User: The target is a glycoside hydrolase family 19 catalytic domain-containing protein from Cyanophyceae.

Target sequence: MGKTDHGRGPIELSWNYNYGQVGEALGVDLLANPDLVKLDGAIAFQTALWFWMTPQTPKPSCHAVMTGGWMPSPDDVSKGRAPGFGMTINIINGGLECSIPTNDKVRDRVGFYERFTQMLGVSMGENVYCDRMAHY

Starting minibinder: DEEEELEKEFLEIMTEAYKEILEKFGGKLDNLSDEEKEEMADIIYKHFKDLFKKYGLGEEVLVAFIVNIVSILIQ

The predicted pose of the binder on its target:
């Protein structure tokens, strides 16, 4: 996780690499102006959407993971990666939340996911956690 | 392509959802209670449910989307 960009704004951008790619996609220089993520709510929302929709090799997009658009490679399978909510955690913040025993942050994510899926009468699906996935 | 069109629609709807969230919480999105986080999630759900239905996306996909957006917005 890049120290310079760690913890800035509502987007948990783990690397300066992610700030560069997001900034380029949005037409703003987030590497030079990382605090824009905190100061402009529209940029914060656009950043979140970009991260959800945009694959970042070797990561698939979260959208592809949840919609069946991503087929894990044999290497992904050997690393415990599979479609499901847990994989979306791995894509977004796996270095801090995956490949370790499930922590309170992951329990909060899964708790919201469980609550809302139950309210809507839909299944949570498989692979909801990421404690046994190799993180990115 | 179809994913590019979907992204544009997400952006438009996200903008409207954000305006409602800003009005509700005054632009202060840190330290929200669990009840306030659920309220934010309900706002996002109301704005996106028809879009997800339009594209045949399951509601579990919508819920995963909402949870990740809320997590990003509140730290």
């Amino acid at each position: 996780m890049g120290k310079t960009d760690h913890g800035r704004g509502p987007i948990e951008l783990s690397w300066n690499y992610n700030y560069g790619q997001v900034g380029e996609a949005l037409g703003v220089d987030l590497l030079a102006n990382p605090d824009l993520v905190k100061l402009d709510g529209a940029i914060a929302f656009q950043t979140a959407l970009w991260f959800w929709m945009t694959p970042q090799t070797p990561k698939p997009s979260c959208h592809a993971v949840m919609t069946g658009g991503w087929m894990p490679s044999p290497d992904d399978v050997s690393k415990g990666r599979a479609p499901g909510f847990g994989m979306t955690i791995n894509i977004i913040n796996g270095g801090l939340e995956c490949s370790i025993p499930t922590n309170d942050k992951v329990r909060d994510r899964v708790g919201f996911y469980e609550r809302f899926t139950q309210m809507l009468g839909v299944s949570m699906g498989e692979n909801v956690y990421c404690d046994r996935m190799a993180h990115y | 392509d179809e994913e590019e069109e979907l992204e544009k629609e997400f952006l438009e709807i996200m903008t409207e959802a954000y305006k409602e969230i800003l009005e509700k919480f005054g632009g202060k999105l840190d330290n929200l209670s669990d009840e306030e986080k659920e309220e934010m999630a309900d706002i996002i759900y109301k704005h996106f449910k028809d879009l997800f239905k339009k594209y045949g996306l399951g509601e579990e996909v919508l819920v995963a989307f909402i949870v990740n957006i809320v997590s990003i917005l509140i730290q």

Advisor: However plausible, the structures and binding effects here are all predictions, not measurements.

User: What do E38Q and S71D do in the first round?

Advisor: Computed binding goes up. The binder's Glu38 gives up a salt bridge to the target's Arg115, and Gln38 rests against Met119 instead. Ser71 only grazes the target's Arg109, whereas Asp71 pairs with its positive charge. Either swap could be responsible, and both enter the parent sequence.

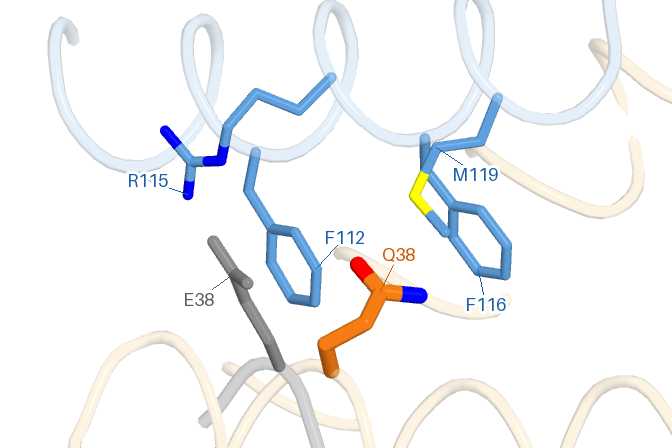
E38Q beside Arg115 and Met119, with the old side chain gray, the new one orange and target residues blue. Throughout, dashed lines are the polar contacts of just the one model drawn; a bond that most other predictions lack is treated as absent in the text.

User: What about F65H?

Advisor: Predicted binding is far weaker, so Phe65 stays. It lies in the binder's third helix, against the target's Leu49 and Trp52. With histidine, no reliable binding mode emerges, perhaps because a smaller, polar ring suits that greasy surface poorly.

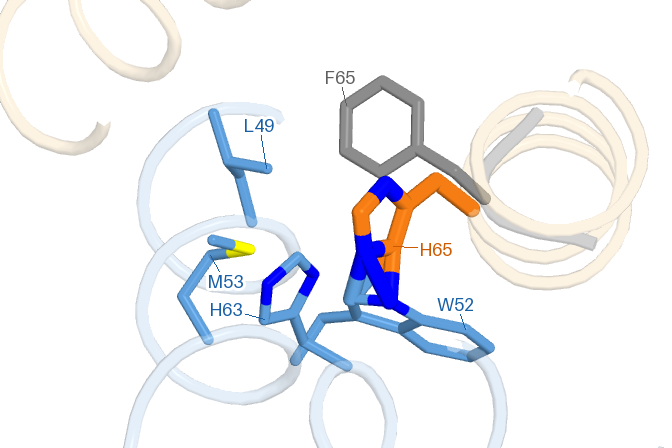
F65H near the target's Leu49, Trp52, Met53 and His63.

User: And E7H with A41I?

Advisor: Computed binding is about the same, and neither is kept. His7 touches the target's Met53 as Glu7 does, while Ile41 meets the same Phe112 and Phe116 as Ala41. Elsewhere, the binder's Lys37 gains a salt bridge to the target's Asp108, but its Asp34 approaches that same negative charge, possibly offsetting the benefit.

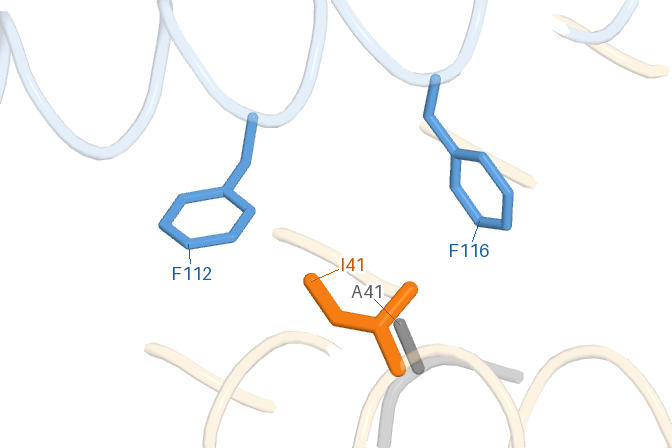
A41I beside the target's Phe112 and Phe116.

User: What happens with Q75N?

Advisor: Predicted binding hardly moves, leaving the parent sequence as it is. Gln75, at the binder's tip, hydrogen-bonds to the target's Lys105, which the shorter asparagine only brushes. That bond seems to contribute little.

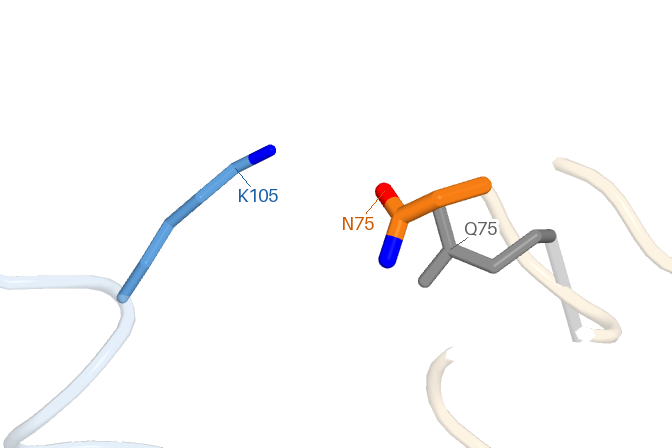
Q75N next to the target's Lys105.

User: How do Y18M and F65V fare?

Advisor: The pair is computed to be highly unfavorable and is dropped. The binder's Tyr18 covers the target's Gly41, Ala42 and Phe45 and hydrogen-bonds to the Ala42 backbone, which methionine's side chain cannot do. Valine offers Leu49 and Trp52 much less surface than Phe65. The variant has no dependable placement, and the two effects cannot be separated.

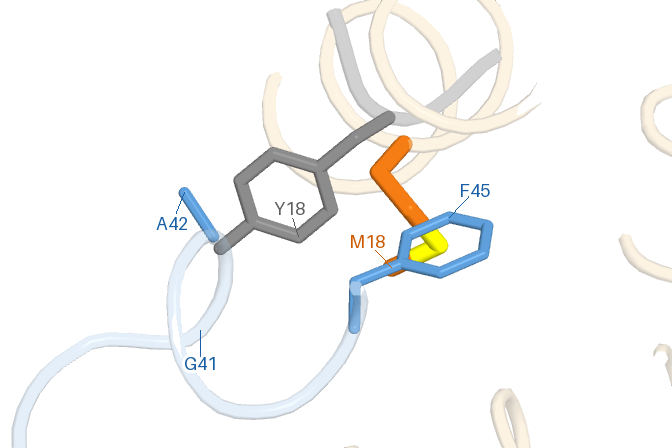
Y18M near the target's Gly41, Ala42 and Phe45, with the variant laid onto the earlier design's pose.

User: What does E7D do?

Advisor: The modelled interface is essentially unchanged, and Glu7 remains. The shorter aspartate scarcely reaches the target's Met53, suggesting that glutamate's contact there is worth little.

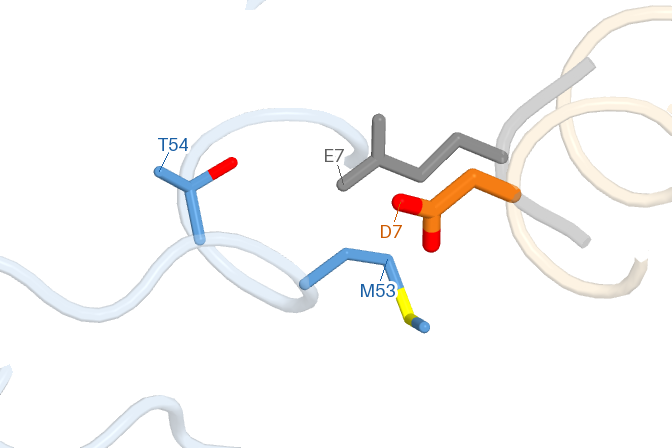
E7D near the target's Met53 and Thr54.

User: What about Q38M plus F65A?

Advisor: Computed binding goes down sharply, and both are discarded. The binder's Gln38 contacts the target's Met119, but without a trustworthy complex, methionine's fit is unknown. Alanine removes the ring lying against Leu49 and Trp52. Every variant replacing Phe65 fares this badly, which points to that ring, though only F65H isolates it.

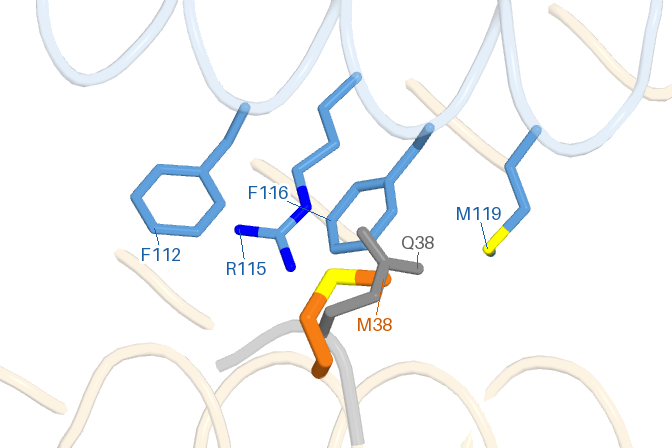
Q38M among the target's Phe112, Arg115, Phe116 and Met119.

User: And A41V alone?

Advisor: Predicted binding is weaker, so alanine stays. In the binder's second helix, Ala41 touches the target's Phe112 and Phe116, while valine keeps only Phe116. The binder's Val70 also loses Phe112. Bulk alone is a poor explanation, since the larger isoleucine is tolerated alongside E7H.

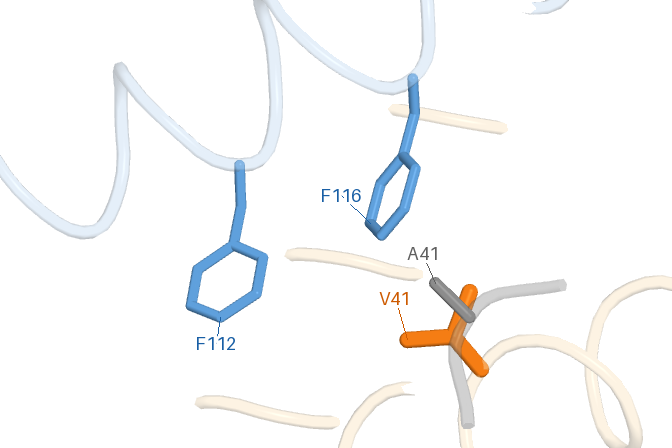
A41V facing the target's Phe112 and Phe116.

User: What comes of L57T with L73F?

Advisor: The modelled interface deteriorates, and neither is adopted. The binder's loop residue Leu57 leans on the target's Thr67, which threonine hardly reaches. Leu73 contacts the target's Phe45, whereas Phe73 meets Trp15 instead. Either lost contact could account for the decline.

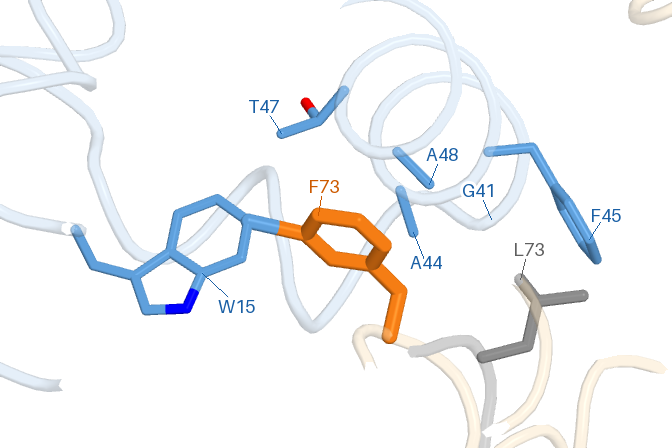
L73F near the target's Trp15, Ala44, Phe45 and Ala48.

User: How about V63Y and A64V?

Advisor: Computed binding goes down, so the parent sequence stands. The binder's Val63 nestles against the target's Tyr113, Phe116 and Thr117. Tyrosine keeps Phe116 but otherwise reaches toward Leu120 and Val122. Val64 retains alanine's partners, Met66, Phe85 and Tyr113. Extra bulk may disturb a close fit, though neither swap is tested alone.

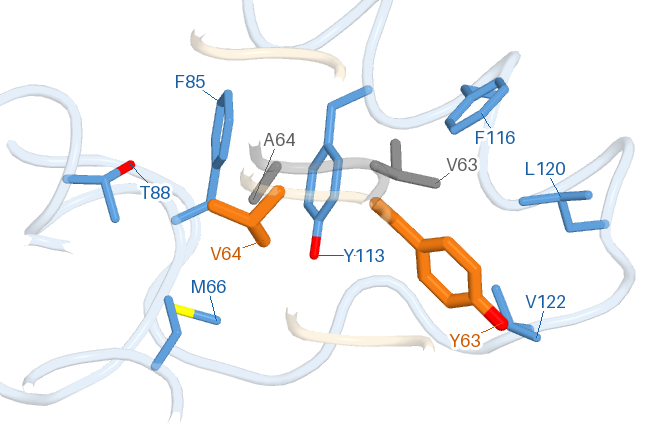
V63Y and A64V among the target's Met66, Phe85, Tyr113, Phe116, Leu120 and Val122.

User: What does E7F do?

Advisor: Predicted binding is stronger, and Phe7 joins the parent sequence. Where glutamate meets only the target's Met53, phenylalanine spreads from the first helix across Leu49, Trp50 and Met53. The binder's Leu11 also reaches the target's Leu26, although Tyr18 loses its hydrogen bond. Histidine and aspartate bring no such gain, so covering this patch with a large nonpolar ring probably makes the difference.

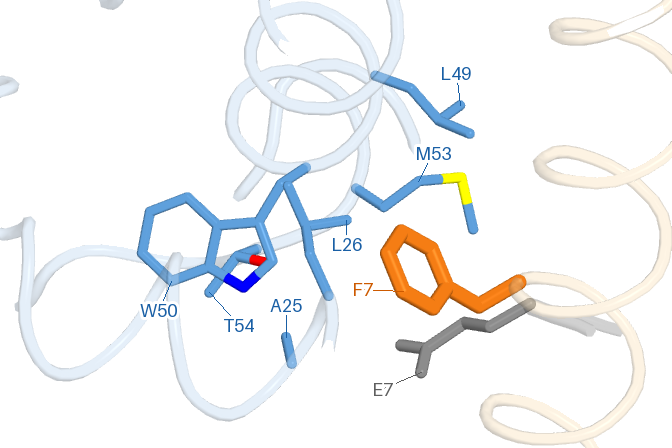
E7F beside the target's Leu26, Leu49, Trp50 and Met53.

User: And E59K together with Q75N?

Advisor: The pair is computed to be roughly neutral and is left out. Glu59 skims the target's Leu120 and Val122, while lysine settles against Val122. Gln75 now only grazes the target's Gly9, and asparagine similarly grazes Arg8. Both binder positions appear peripheral.

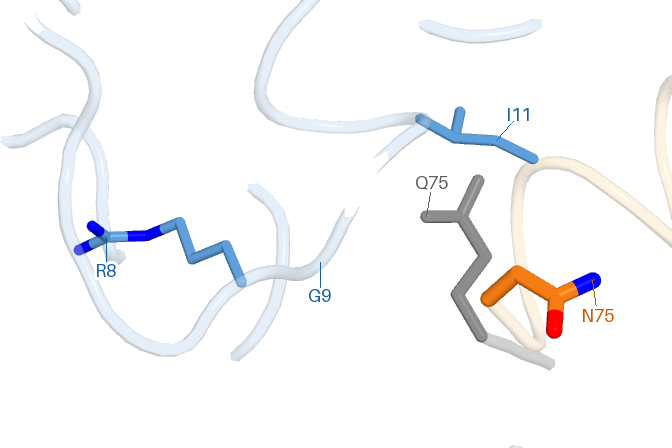
Q75N near the target's Arg8, Gly9 and Ile11.

User: What about L6I?

Advisor: Computed binding holds steady, and Leu6 is retained. Isoleucine makes less contact with the target's Met53, but the binder's Phe7 still covers that residue, which may explain the tolerance.

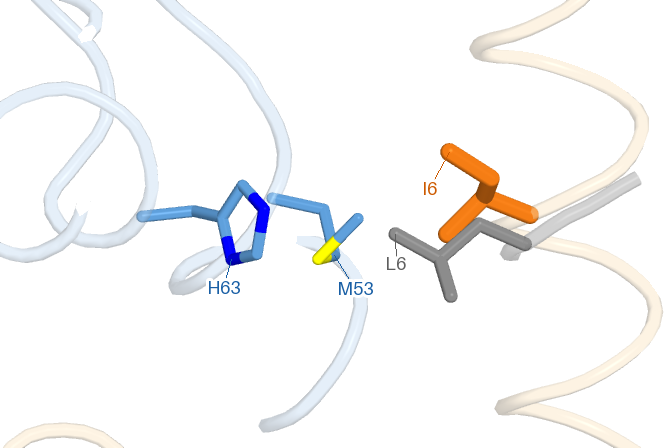
L6I near the target's Met53 and His63.

User: How do A41K and I69T turn out?

Advisor: The modelled interface deteriorates badly, and both are set aside. Lys41 still touches the target's Phe112 and Phe116, but brings a charge to a nonpolar surface. Ile69 sits against the target's Ala48, which the smaller, polar threonine scarcely contacts. The binder's Ile66 and Val67 also lose Phe116 and Tyr113, respectively. Added polarity at either site could be the cause.

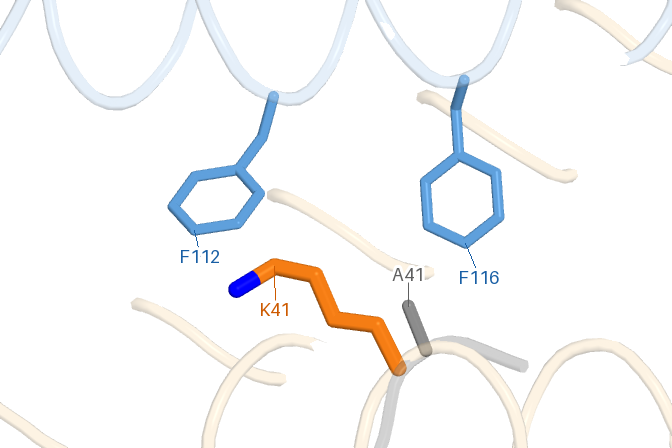
A41K against the target's Phe112 and Phe116.

User: What if L6I is paired with E59L?

Advisor: Predicted binding is much as before, so neither carries forward. Ile6 again loosens contact with the target's Met53, and Leu59 lies closer against Val122 than glutamate does. With acidic, basic and nonpolar residues faring alike, binder position 59 seems permissive.

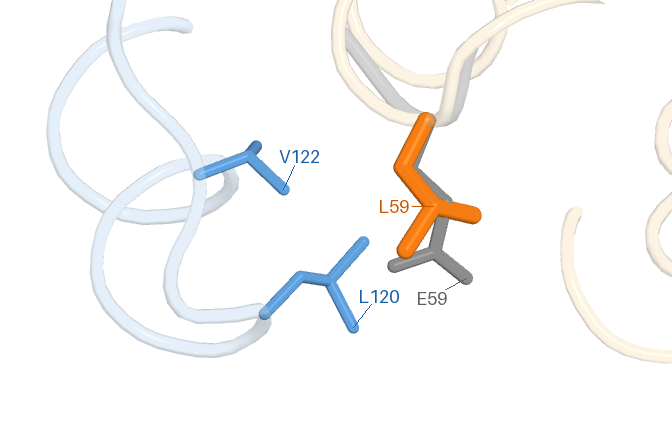
E59L beside the target's Leu120 and Val122.

User: And K37L?

Advisor: Computed binding shows no real change, and Lys37 stays. Its long side chain lies along the target's Phe112, which leucine only brushes. A more hydrophobic residue presumably helps little without close contact.

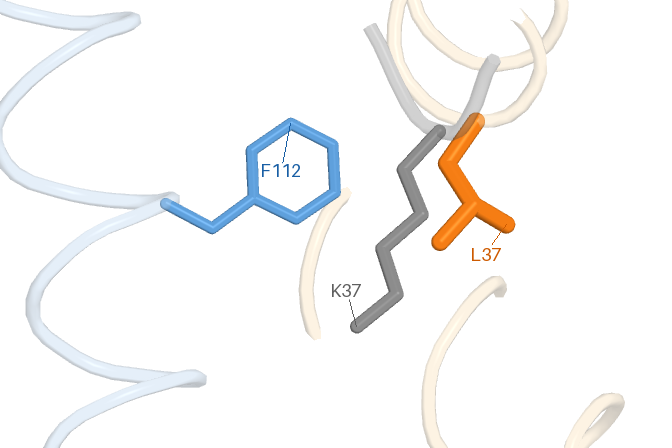
K37L next to the target's Phe112.

User: What happens with A64L and I72V?

Advisor: Predicted binding is much weaker, and the parent sequence is unchanged. The binder's Ala64 tucks among the target's Met66, Phe85 and Tyr113, while Ile72 touches Ala48. No convincing complex emerges after the swaps. Leucine may overfill the space at 64, consistent with the decline in the A64V round, but shortening Ile72 could also contribute.

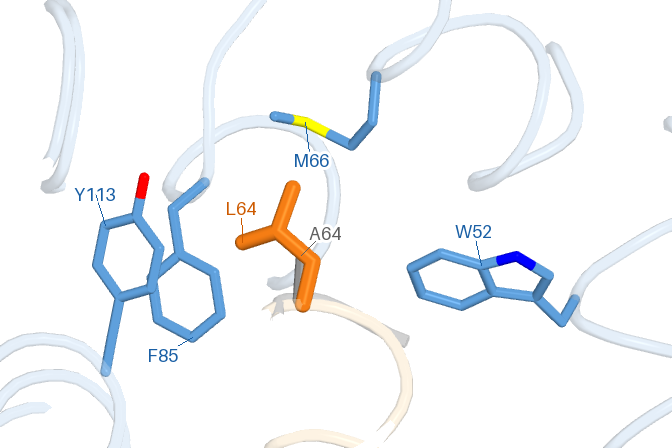
A64L amid the target's Trp52, Met66, Phe85 and Tyr113.

User: What about D71L with L73V?

Advisor: The modelled interface improves greatly, and both enter the parent sequence. Leu71 trades aspartate's salt bridge for contact with the target's Arg109 and Phe112, plausibly using the hydrocarbon stretch of arginine as a nonpolar surface. Val73 keeps leucine's partners, Ala44 and Phe45. The binder's Met40, Ile69 and Ile72 also gain contacts with the target's Phe45, Leu49 and Ile92, respectively. The third helix may sit more snugly, though neither swap can be credited alone.

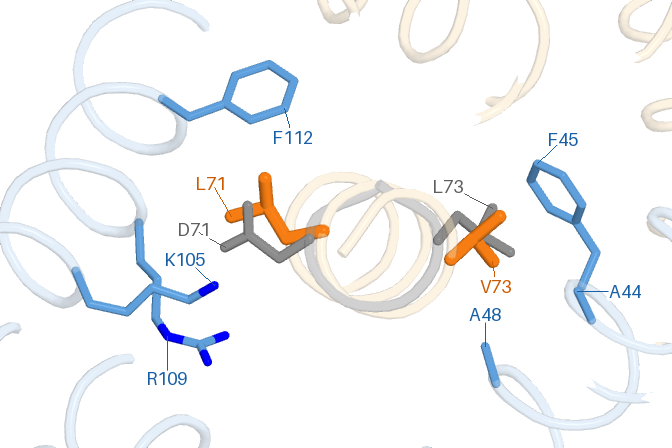
L73V and D71L near the target's Ala44, Phe45, Arg109 and Phe112.

User: And A41M with E60I?

Advisor: Computed binding stays about level, and neither is kept. Met41 preserves alanine's contacts with the target's Phe112 and Phe116. Ile60 settles against Tyr113 and Met124, in a region glutamate only skims. Meanwhile, the binder's Val67 loses Tyr113 and Val70 loses Phe112, so gains and losses may cancel.

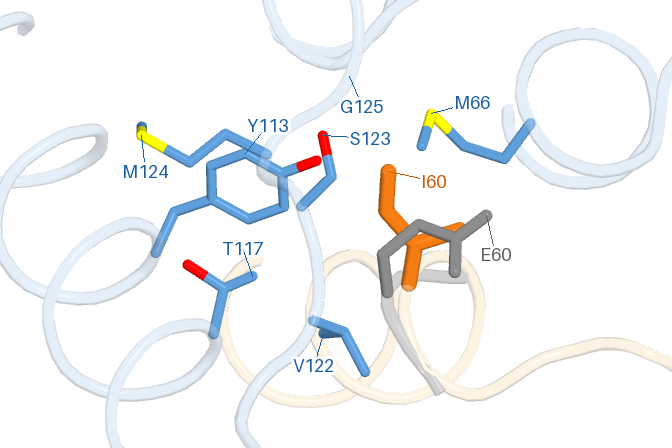
E60I near the target's Tyr113, Val122, Ser123 and Met124.

User: Which design comes out best overall?

Advisor: It carries E7F, E38Q, S71L (by way of aspartate) and L73V. Its predicted binding is far stronger than the starting design's, with a confidently modelled interface.

Final sequence: DEEEELFKEFLEIMTEAYKEILEKFGGKLDNLSDEEKQEMADIIYKHFKDLFKKYGLGEEVLVAFIVNIVLIVIQ

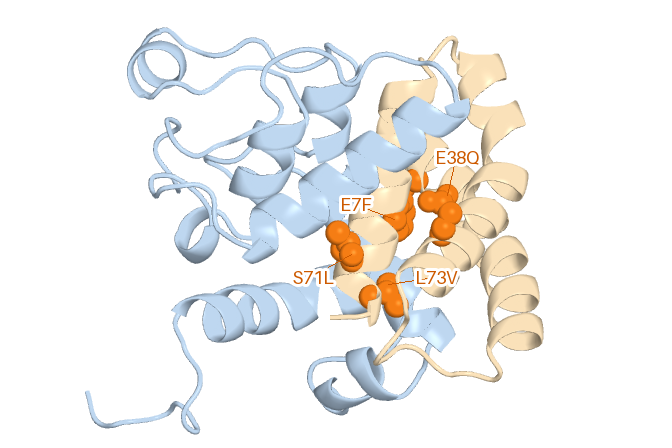
The whole final complex, with the target pale blue, the binder pale orange and side chains that differ from the start as orange spheres.

User: What does this target want from a binder?

Advisor: The predictions favor a close, mostly nonpolar fit centered on the binder's third helix. They support Phe65 against the target's Leu49 and Trp52, and a large hydrophobic ring at binder position 7 across Leu49, Trp50 and Met53. Leu71 against Arg109 and Phe112, combined with compact Val73 by Ala44 and Phe45, is preferred to the combination with a salt bridge.

Paired swaps suggest, less firmly, keeping the binder's Val63 and Ala64 small, Ile69 and Ile72 hydrophobic, and Tyr18 over the target's Phe45. Also in the modelled interface, though untested, are the binder's Val67 against Phe85, Phe112 and Tyr113, and Asn68 hydrogen-bonded to Thr88.

Binder positions 6, 37, 59 and 75 tolerate the swaps tried. Alanine suffices at 41, where isoleucine and methionine appear acceptable but valine is computed to be unfavorable. The predictions argue against replacing Phe65, crowding positions 63 and 64, and combining a charge at 41 with a polar residue at 69.